Designing a minibinder against a putrescine utilization regulator

The target is a putrescine utilization regulator from Pseudomonadota, possibly just one domain of the protein. The site combines a hydrophobic helical patch near its N-terminus, a more polar loop and its C-terminal tip. The binder has 74 residues in three helices.

Target sequence: MKKVLEGMPMTLAEFFTFDVEPQQPRVFYQAKELPNLGNDQIKLLLVGTAHERRDIAILKEHYEPGADTGPDMLTHEGQEGGVIIAGSIELTVNNETRVLGPGDSYYFDSKLPHRFRNIGQQVCEIVSASSPPTF

Starting binder: SREAERNLRRAKRFLENLYKELREGGEPPNMDDYLRLARKYMRKFLEVASPEEAERGIREFEEILEKVARLLRQ

The predicted pose of the binder on its target:
């Protein structure tokens, strides 16, 4: 791995050698500190970035009205679940579809095809967890 | 491969999201996390990529990295 980087352009080599502050152990995270793995329509804010080896991934997910994970349904290893905090979300798992509102929850085997879609007019907020981590 | 494509996509997205935050409001408090995550997934990409995939992926990643670097140098 490192030997492959030695043959690369200076810009990438500088990136891999940039002095990024060493991660300090942290228990608490401010909302503004959570990096977004998603996009403007579907924000996926990652909790626990300072923990070296996460066995679970916790996300704060924000779905704008009309946001849609798409007709090519998601599938991946593991288990996932979540609780709806605000707004509503249409969740399809395999062949079952439900609209979930605040306080509702879901839990399923992530290998089952699944799709999240915000068919409402308000931002939907979800706190979700998965294991093993998807990232 | 599928794994290589996934890792490269994640690395690029973290840089793209950092670029957007820098452009909108200057240095965000989570900049180091974005850089660590981009570095992590770029390493994972290089570990599994074929030589052809690596060459293309490096060019794509460097394009975004240069855009970020320009904003940091302003």
């Amino acid at each position: 791995m490192k030997k492959v980087l030695e043959g690369m352009p200076m810009t990438l080599a500088e990136f891999f050698t940039f002095d990024v502050e060493p991660q300090q152990p942290r228990v608490f995270y401010q909302a503004k500190e959570l990096p977004n793995l998603g996009n403007d329509q579907i924000k996926l804010l990652l909790v626990g970035t300072a923990h070296e080896r996460r066995d679970i991934a916790i996300l704060k997910e924000h779905y704008e009205p009309g946001a849609d994970t798409g007709p090519d349904m998601l599938t991946h290893e593991g288990q996932e679940g979540g609780v709806i905090i605000a707004g509503s979300i249409e969740l399809t798992v395999n062949n079952e579809t439900r609209v979930l509102g605040p306080g509702d929850s879901y839990y399923f085997d992530s290998k089952l095809p699944h799709r999240f879609r915000n068919i409402g007019q308000q931002v939907c907020e979800i706190v979700s967890a998965s294991s093993p981590p998807t990232f | 491969s599928r794994e290589a494509e996934r890792n490269l996509r994640r690395a690029k997205r973290f840089l793209e999201n950092l670029y957007k935050e820098l452009r909108e409001g200057g240095e965000p408090p989570n900049m180091d996390d974005y850089l660590r995550l981009a570095r992590k997934y770029m390493r994972k990409f290089l570990e599994v990529a074929s030589p052809e995939e690596a060459e293309r992926g490096i060019r794509e990643f460097e394009e975004i990295l240069e855009k970020v670097a320009r904003l940091l140098r302003q």

All structures and binding outcomes here come from computation, not from measurement. Each variant is compared with the parent sequence, the best design up to that point, and mutations are always in the binder.

What does p.Lys20Asn + p.Ile58Met + p.Leu65Tyr + p.Glu66His do? Prediction: affinity decreases, and the binder has no reliable placement. In the parent, Lys20 forms a salt bridge with target Asp40, which neutral asparagine cannot replace. Ile58 and Leu65 cover the target's hydrophobic patch, where tyrosine's hydroxyl may be unwelcome.

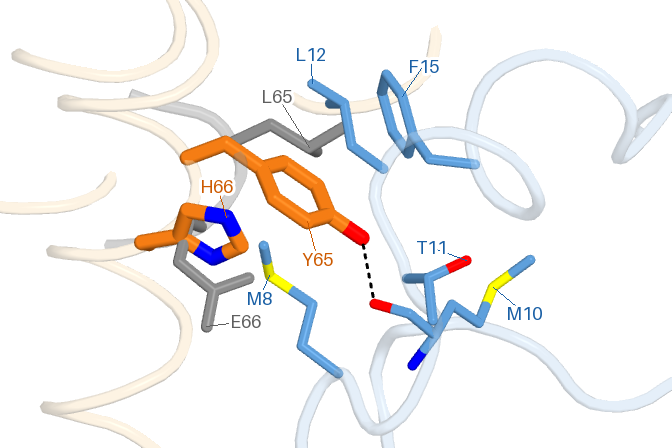
Mutations p.Leu65Tyr + p.Glu66His near target Thr11, Leu12 and Phe15, with old side chains gray, new ones orange and target residues blue. The close-ups each come from a single predicted structure, whose polar contacts are dashed; the text counts only contacts that most of the models share.

How does p.Arg13Gln + p.Glu47Arg + p.Leu65Phe compare? Prediction: affinity is essentially unchanged, so the parent stays. Gln13 hydrogen-bonds to the backbone of target Gly38, and Phe65 rests on target Leu12 and Phe15. Position 47 leaves target Met1, however, and Leu46 and Ile58 leave target Met8. Gains and losses may cancel.

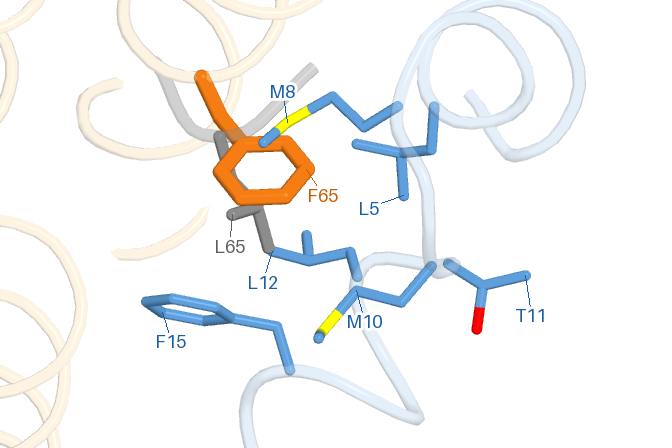
Mutation p.Leu65Phe beside target Thr11, Leu12 and Phe15.

What about p.Phe14Tyr + p.Asp33Arg + p.Leu37Phe? Prediction: this is a much poorer binder, with an uncertain pose. The parent's Phe14 and Leu37 lie against target Leu37 and Pro35 respectively, while Asp33 hydrogen-bonds to target Thr49. All three replacements are larger and may crowd this region.

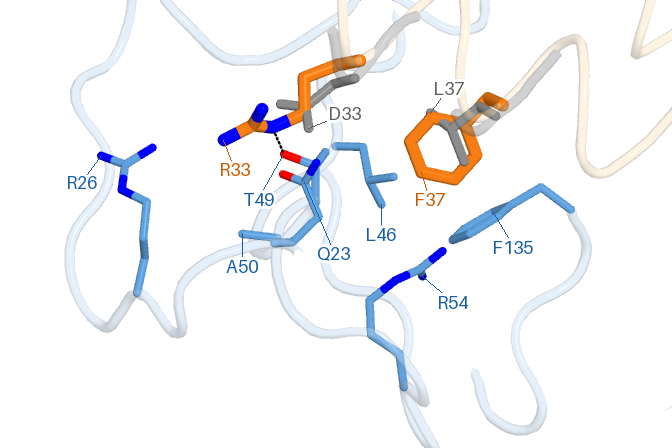
Mutations p.Asp33Arg + p.Leu37Phe near target Arg26, Leu46 and Thr49.

What follows from p.Phe14Gln + p.Asn30Glu + p.Arg43Leu? Prediction: the modelled interface deteriorates sharply, leaving no trustworthy arrangement. Glutamine is a polar substitute for the ring touching target Leu37. The binder's loop residue Asn30 hydrogen-bonds to the backbone of target Leu34 and adjoins target Glu33, which could repel a glutamate.

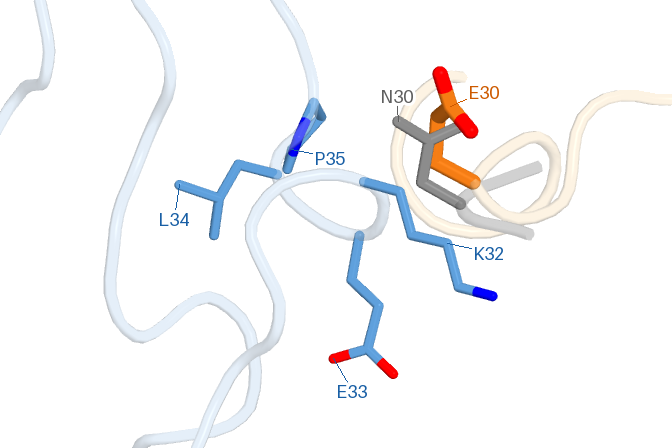
Mutation p.Asn30Glu beside target Glu33 and Leu34.

How does p.Asp32Glu + p.Leu35Gly + p.Lys40His + p.Glu62Tyr fare? Prediction: affinity decreases steeply, and the pose is unresolved. The parent's Asp32 meets target Val20, and Glu62 meets target Pro9 and Leu12. Leu35 and Lys40 only graze the target, but a flexible glycine at 35 could destabilize the second helix.

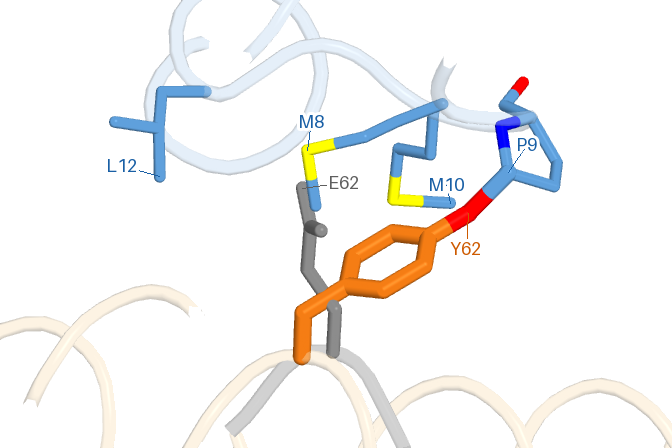
Mutation p.Glu62Tyr near target Pro9 and Leu12.

What happens with p.Asn17His + p.Lys40Asp + p.Leu46Lys? Prediction: the variant is expected to reduce affinity greatly, and it cannot be placed reliably. Asn17, in the first helix, hydrogen-bonds to the backbone of target Asn36 and Gly38, a geometry histidine may not match. Lys46 also puts a charge where leucine covers target Met8.

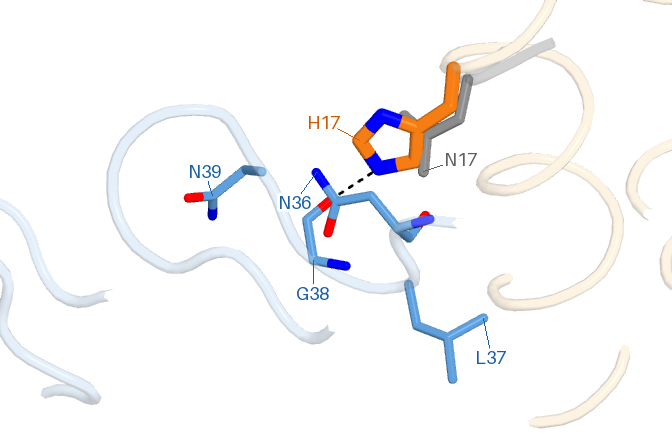
Mutation p.Asn17His beside target Asn36 and Gly38.

Where does p.Asn17Leu + p.Asp32Tyr + p.Arg36Leu lead? Prediction: to a far poorer binder without a dependable pose. Leucine side chains cannot form the hydrogen bonds that Asn17 makes to the target loop or Arg36 makes to the backbone of target Glu21. Tyr32 meanwhile adds bulk near target Val20.

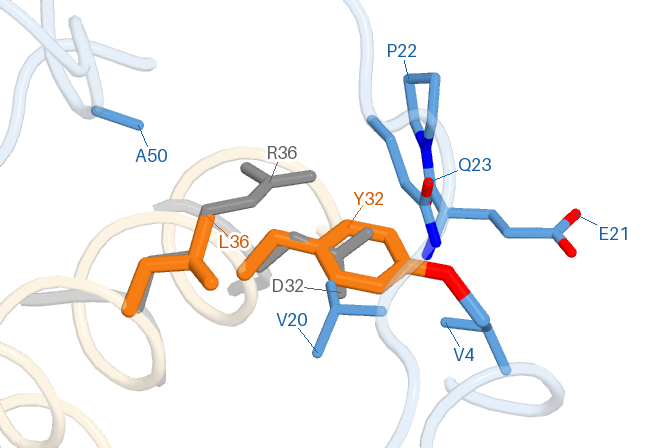
Mutations p.Asp32Tyr + p.Arg36Leu near target Val20, Glu21 and Gln23.

What is the effect of p.Leu35Ala + p.Arg39Asn + p.Leu46Met + p.Leu65Phe? Prediction: the modelled interface deteriorates, and its geometry is uncertain. Arg39, in the second helix, lies along target Phe15 and Phe16 while hydrogen-bonding to the backbone of target Phe15 and Phe18. Asparagine is probably too short for both jobs, though the other mutations may contribute.

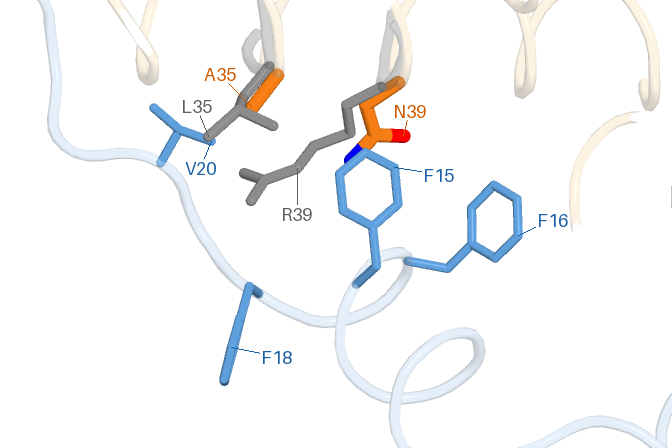
Mutations p.Leu35Ala + p.Arg39Asn near target Phe15, Phe16 and Phe18.

And p.Arg13Glu + p.Arg39Glu + p.Met42Pro + p.Leu46Val? Prediction: affinity decreases drastically, with no credible placement. Glutamate at 39 cannot donate arginine's hydrogen bonds. Proline replaces the methionine resting on target Phe16 and is likely to distort the second helix.

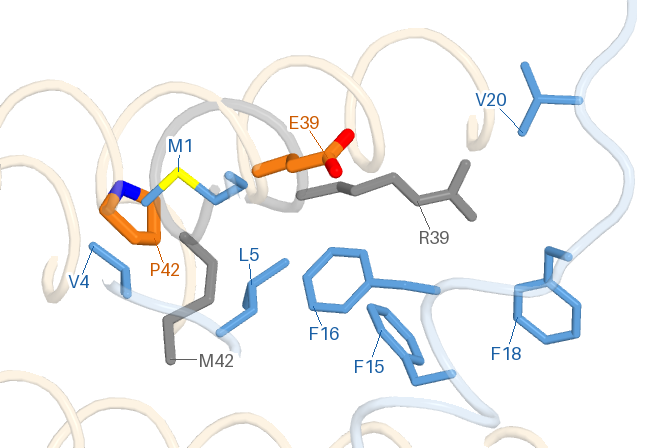
Mutations p.Arg39Glu + p.Met42Pro near target Phe15, Phe16 and Phe18.

What does p.Arg13Gln + p.Asn30Pro + p.Leu35Phe + p.Leu65Phe bring? Prediction: the modelled interface improves, and this becomes the parent sequence. Pro30 gives up a backbone hydrogen bond but reaches target Pro35. Phe35 settles onto target Phe15, which leucine only brushed, and Phe65 adds target Leu12 to its contacts with target Thr11 and Phe15. Fuller nonpolar coverage plausibly helps. Gln13 and Phe65 appeared together in the earlier neutral variant, which points toward Pro30 or Phe35 without isolating either.

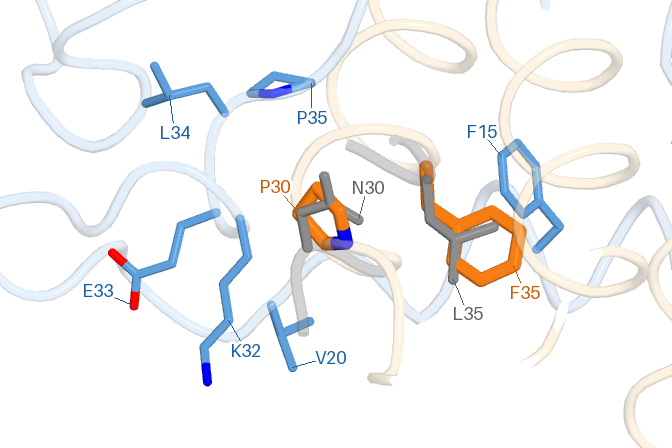
Mutations p.Asn30Pro + p.Leu35Phe near target Phe15, Glu33 and Pro35.

From here, what does p.Phe14Leu + p.Asp32Glu + p.Ala69Met do? Prediction: affinity increases, and all three mutations carry forward. Leu14 keeps contact with target Leu37 but loses target Phe135. Positions 32 and 69 had no persistent partners; now Glu32 reaches target Leu5, and Met69 reaches target Pro9 and Met10. The longer side chains may help by widening the interface.

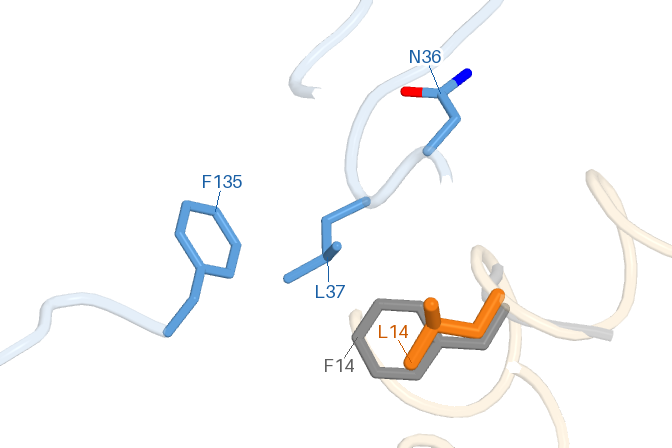
Mutation p.Phe14Leu near target Leu37 and Phe135.

How does p.Glu21Tyr + p.Phe35Asn + p.Arg36Thr perform? Prediction: it is a much poorer binder. Asn35 still touches target Phe15 but loses target Val4, and its polar amide seems ill suited to that surface. Thr36 lacks arginine's hydrogen bond to the backbone of target Thr49, and Tyr21 finds no lasting partner. The binder's Tyr34 also loses its hydrogen bond to target Asn36.

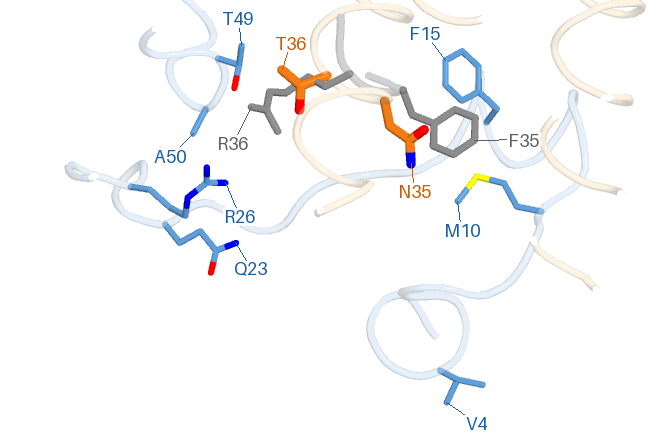
Mutations p.Phe35Asn + p.Arg36Thr near target Val4, Phe15 and Thr49.

What comes of p.Arg10Asp + p.Asp33Ala + p.Tyr41Gln? Prediction: the combination is expected to enhance affinity, making it the new parent. Position 10 loses its hydrogen bond to target Thr134. Position 33 trades a salt bridge with target Arg26 and a hydrogen bond to target Thr49 for contact with target Pro35. Asp10 and Gln41 stay against target Phe135, joined now by the binder's Leu14, Leu37 and Lys40. Smaller side chains may let the binder close around that ring, outweighing the lost polar bonds.

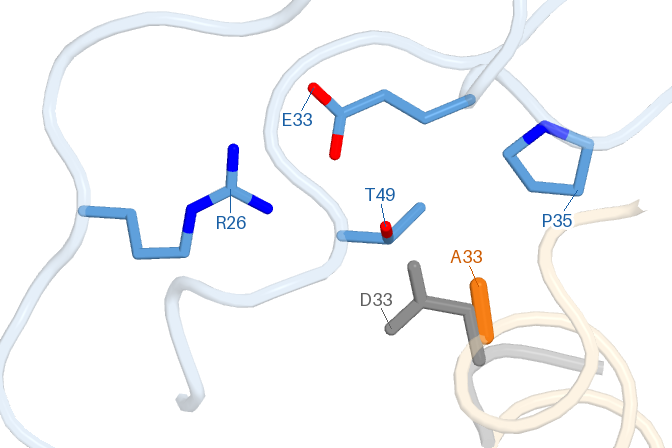
Mutation p.Asp33Ala near target Arg26, Pro35 and Thr49.

What about p.Gln13Met + p.Asn17Ser + p.Ala33Ser + p.Phe35Leu? Prediction: affinity decreases markedly. Yet Met13 still touches target Gly38, Ser17 keeps asparagine's backbone hydrogen bonds, Ser33 adds one to target Thr49, and Leu35 meets target Val4, Phe15 and Phe18. The binder's Glu24 does approach the like-charged target Asp40, but the contacts hardly explain so large a drop.

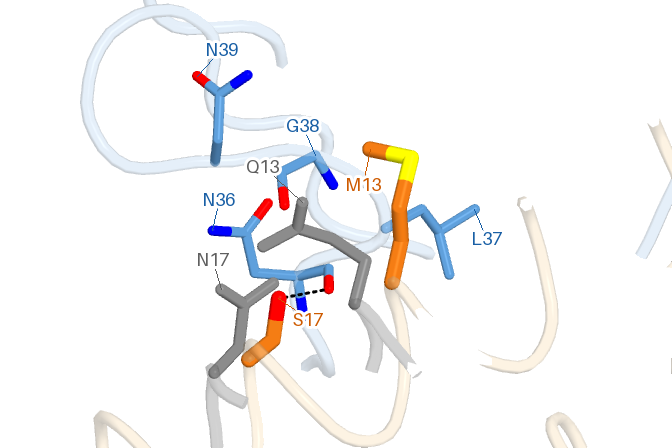
Mutations p.Gln13Met + p.Asn17Ser beside target Asn36, Gly38 and Asn39.

How does p.Lys20Tyr + p.Pro30Trp + p.Lys44Ala change things? Prediction: the modelled interface deteriorates. Lys20's salt bridge with target Asp40 disappears, as does Lys44's hydrogen bond to the backbone of target Thr134. Trp30 reaches target Arg26 and Tyr29 but leaves target Pro35, and the new contacts apparently do not compensate.

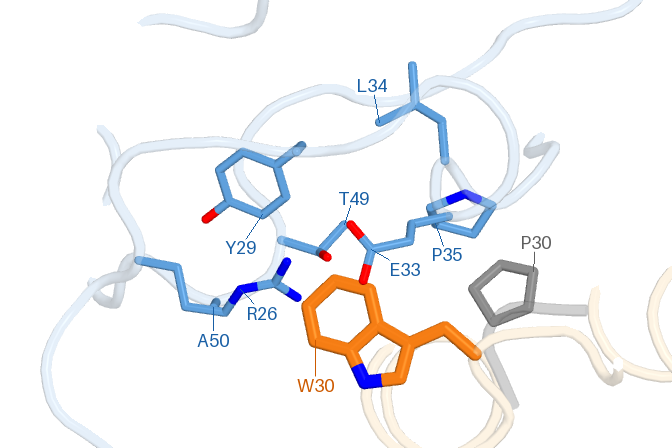
Mutation p.Pro30Trp among target Arg26, Tyr29, Glu33 and Pro35.

What results from p.Leu37Met + p.Met42Val + p.Arg43Leu? Prediction: a poorer binder. Met37 shifts from target Pro35 to target Thr49. Val42 and Leu43 both touch target Phe16, but Arg43's hydrogen bond to its backbone is gone. The binder's Leu14 and Gln41 also slip off target Phe135, suggesting a looser fit there.

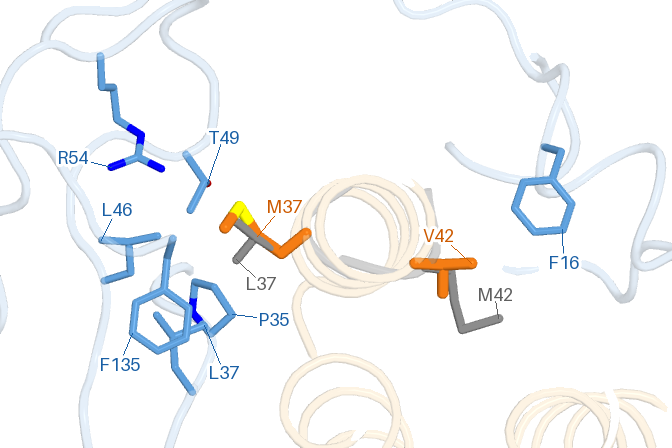
Mutations p.Leu37Met + p.Met42Val near target Phe16, Pro35, Leu46 and Phe135.

How does p.Asn17Phe + p.Glu21Asn + p.Met42Asp fare? Prediction: affinity decreases sharply, and the binder's position is uncertain. Phenylalanine cannot supply Asn17's hydrogen bonds, and aspartate puts a charge where Met42 covers target Phe16. Either could be costly, whereas Glu21 only skims target Asn36.

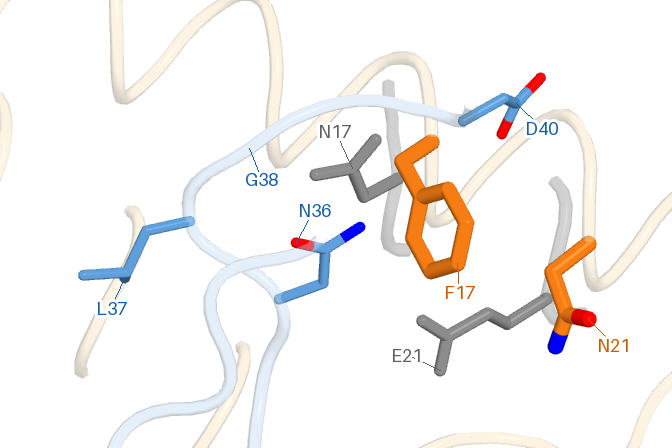
Mutations p.Asn17Phe + p.Glu21Asn, overlaid on the parent's pose, near target Asn36, Gly38 and Asp40.

What does p.Asn17Phe + p.Phe35Tyr + p.Phe65Trp do? Prediction: it is expected to reduce affinity substantially. Phe17 leans on target Leu37 and Gly38 without hydrogen bonding, while the binder's Gln13 and Leu14 lose their hold on that loop. Tyr35 and Trp65 both extend to target Met10, so the larger rings touch more of the patch, but perhaps at the expense of the overall fit.

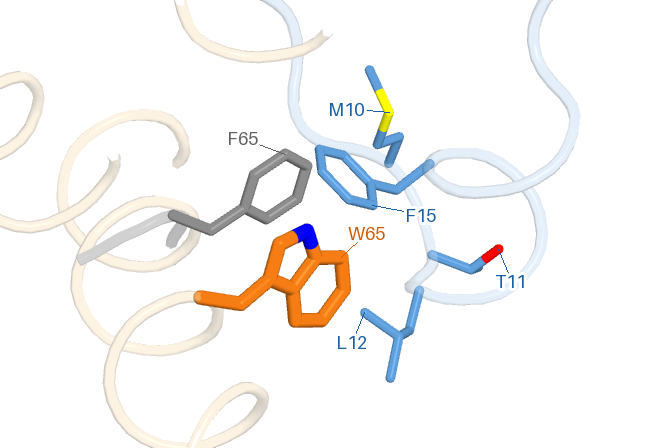
Mutation p.Phe65Trp beside target Met10, Thr11, Leu12 and Phe15.

The best design is the parent established by p.Arg10Asp + p.Asp33Ala + p.Tyr41Gln, which also inherits p.Arg13Gln + p.Asn30Pro + p.Leu35Phe + p.Leu65Phe and p.Phe14Leu + p.Asp32Glu + p.Ala69Met. It is a far better predicted binder than the start, with a confidently modelled interface.

Final binder: SREAERNLRDAKQLLENLYKELREGGEPPPMEAYFRLARKQMRKFLEVASPEEAERGIREFEEIFEKVMRLLRQ

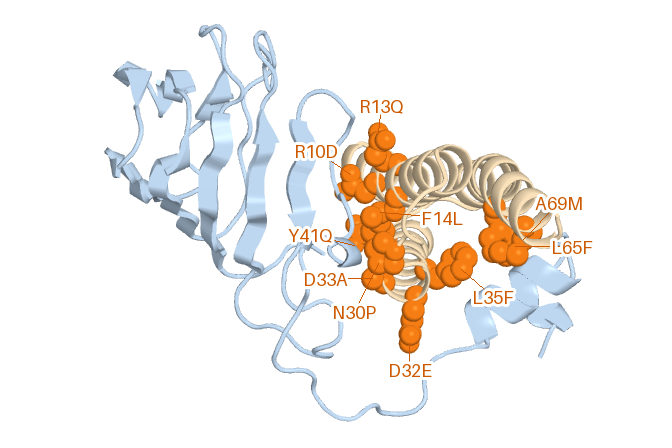
The whole final complex, with the target pale blue, the binder pale orange and side chains that differ from the start as orange spheres.

What does this target want? Since mutations always come in groups, preferences at single positions are inferences. The predictions favor nonpolar cover for target Leu12, Phe15 and Phe16, supplied by the binder's Phe35, Met42, Phe61 and Phe65. They also favor compact side chains around target Pro35, Leu37 and Phe135, notably the binder's Leu14, Pro30, Ala33 and Leu37.

The favored polar anchors mostly address the target's backbone: the binder's Asn17 and Tyr34 bond to the loop around target Asn36, Arg39 and Arg43 to the edge of the hydrophobic patch, and Lys40 and Lys44 to the C-terminal tip. The binder's Lys20 adds a salt bridge with target Asp40. Every variant replacing Asn17 or Arg39 is a poorer predicted binder, even when serine preserves the hydrogen bonds at 17.

The predictions argue against charged replacements at binder positions 42 and 46, glycine or proline within the second helix, and rings larger than phenylalanine at 35 and 65. They favor a close fit that keeps the anchors in place over simply touching more of the target.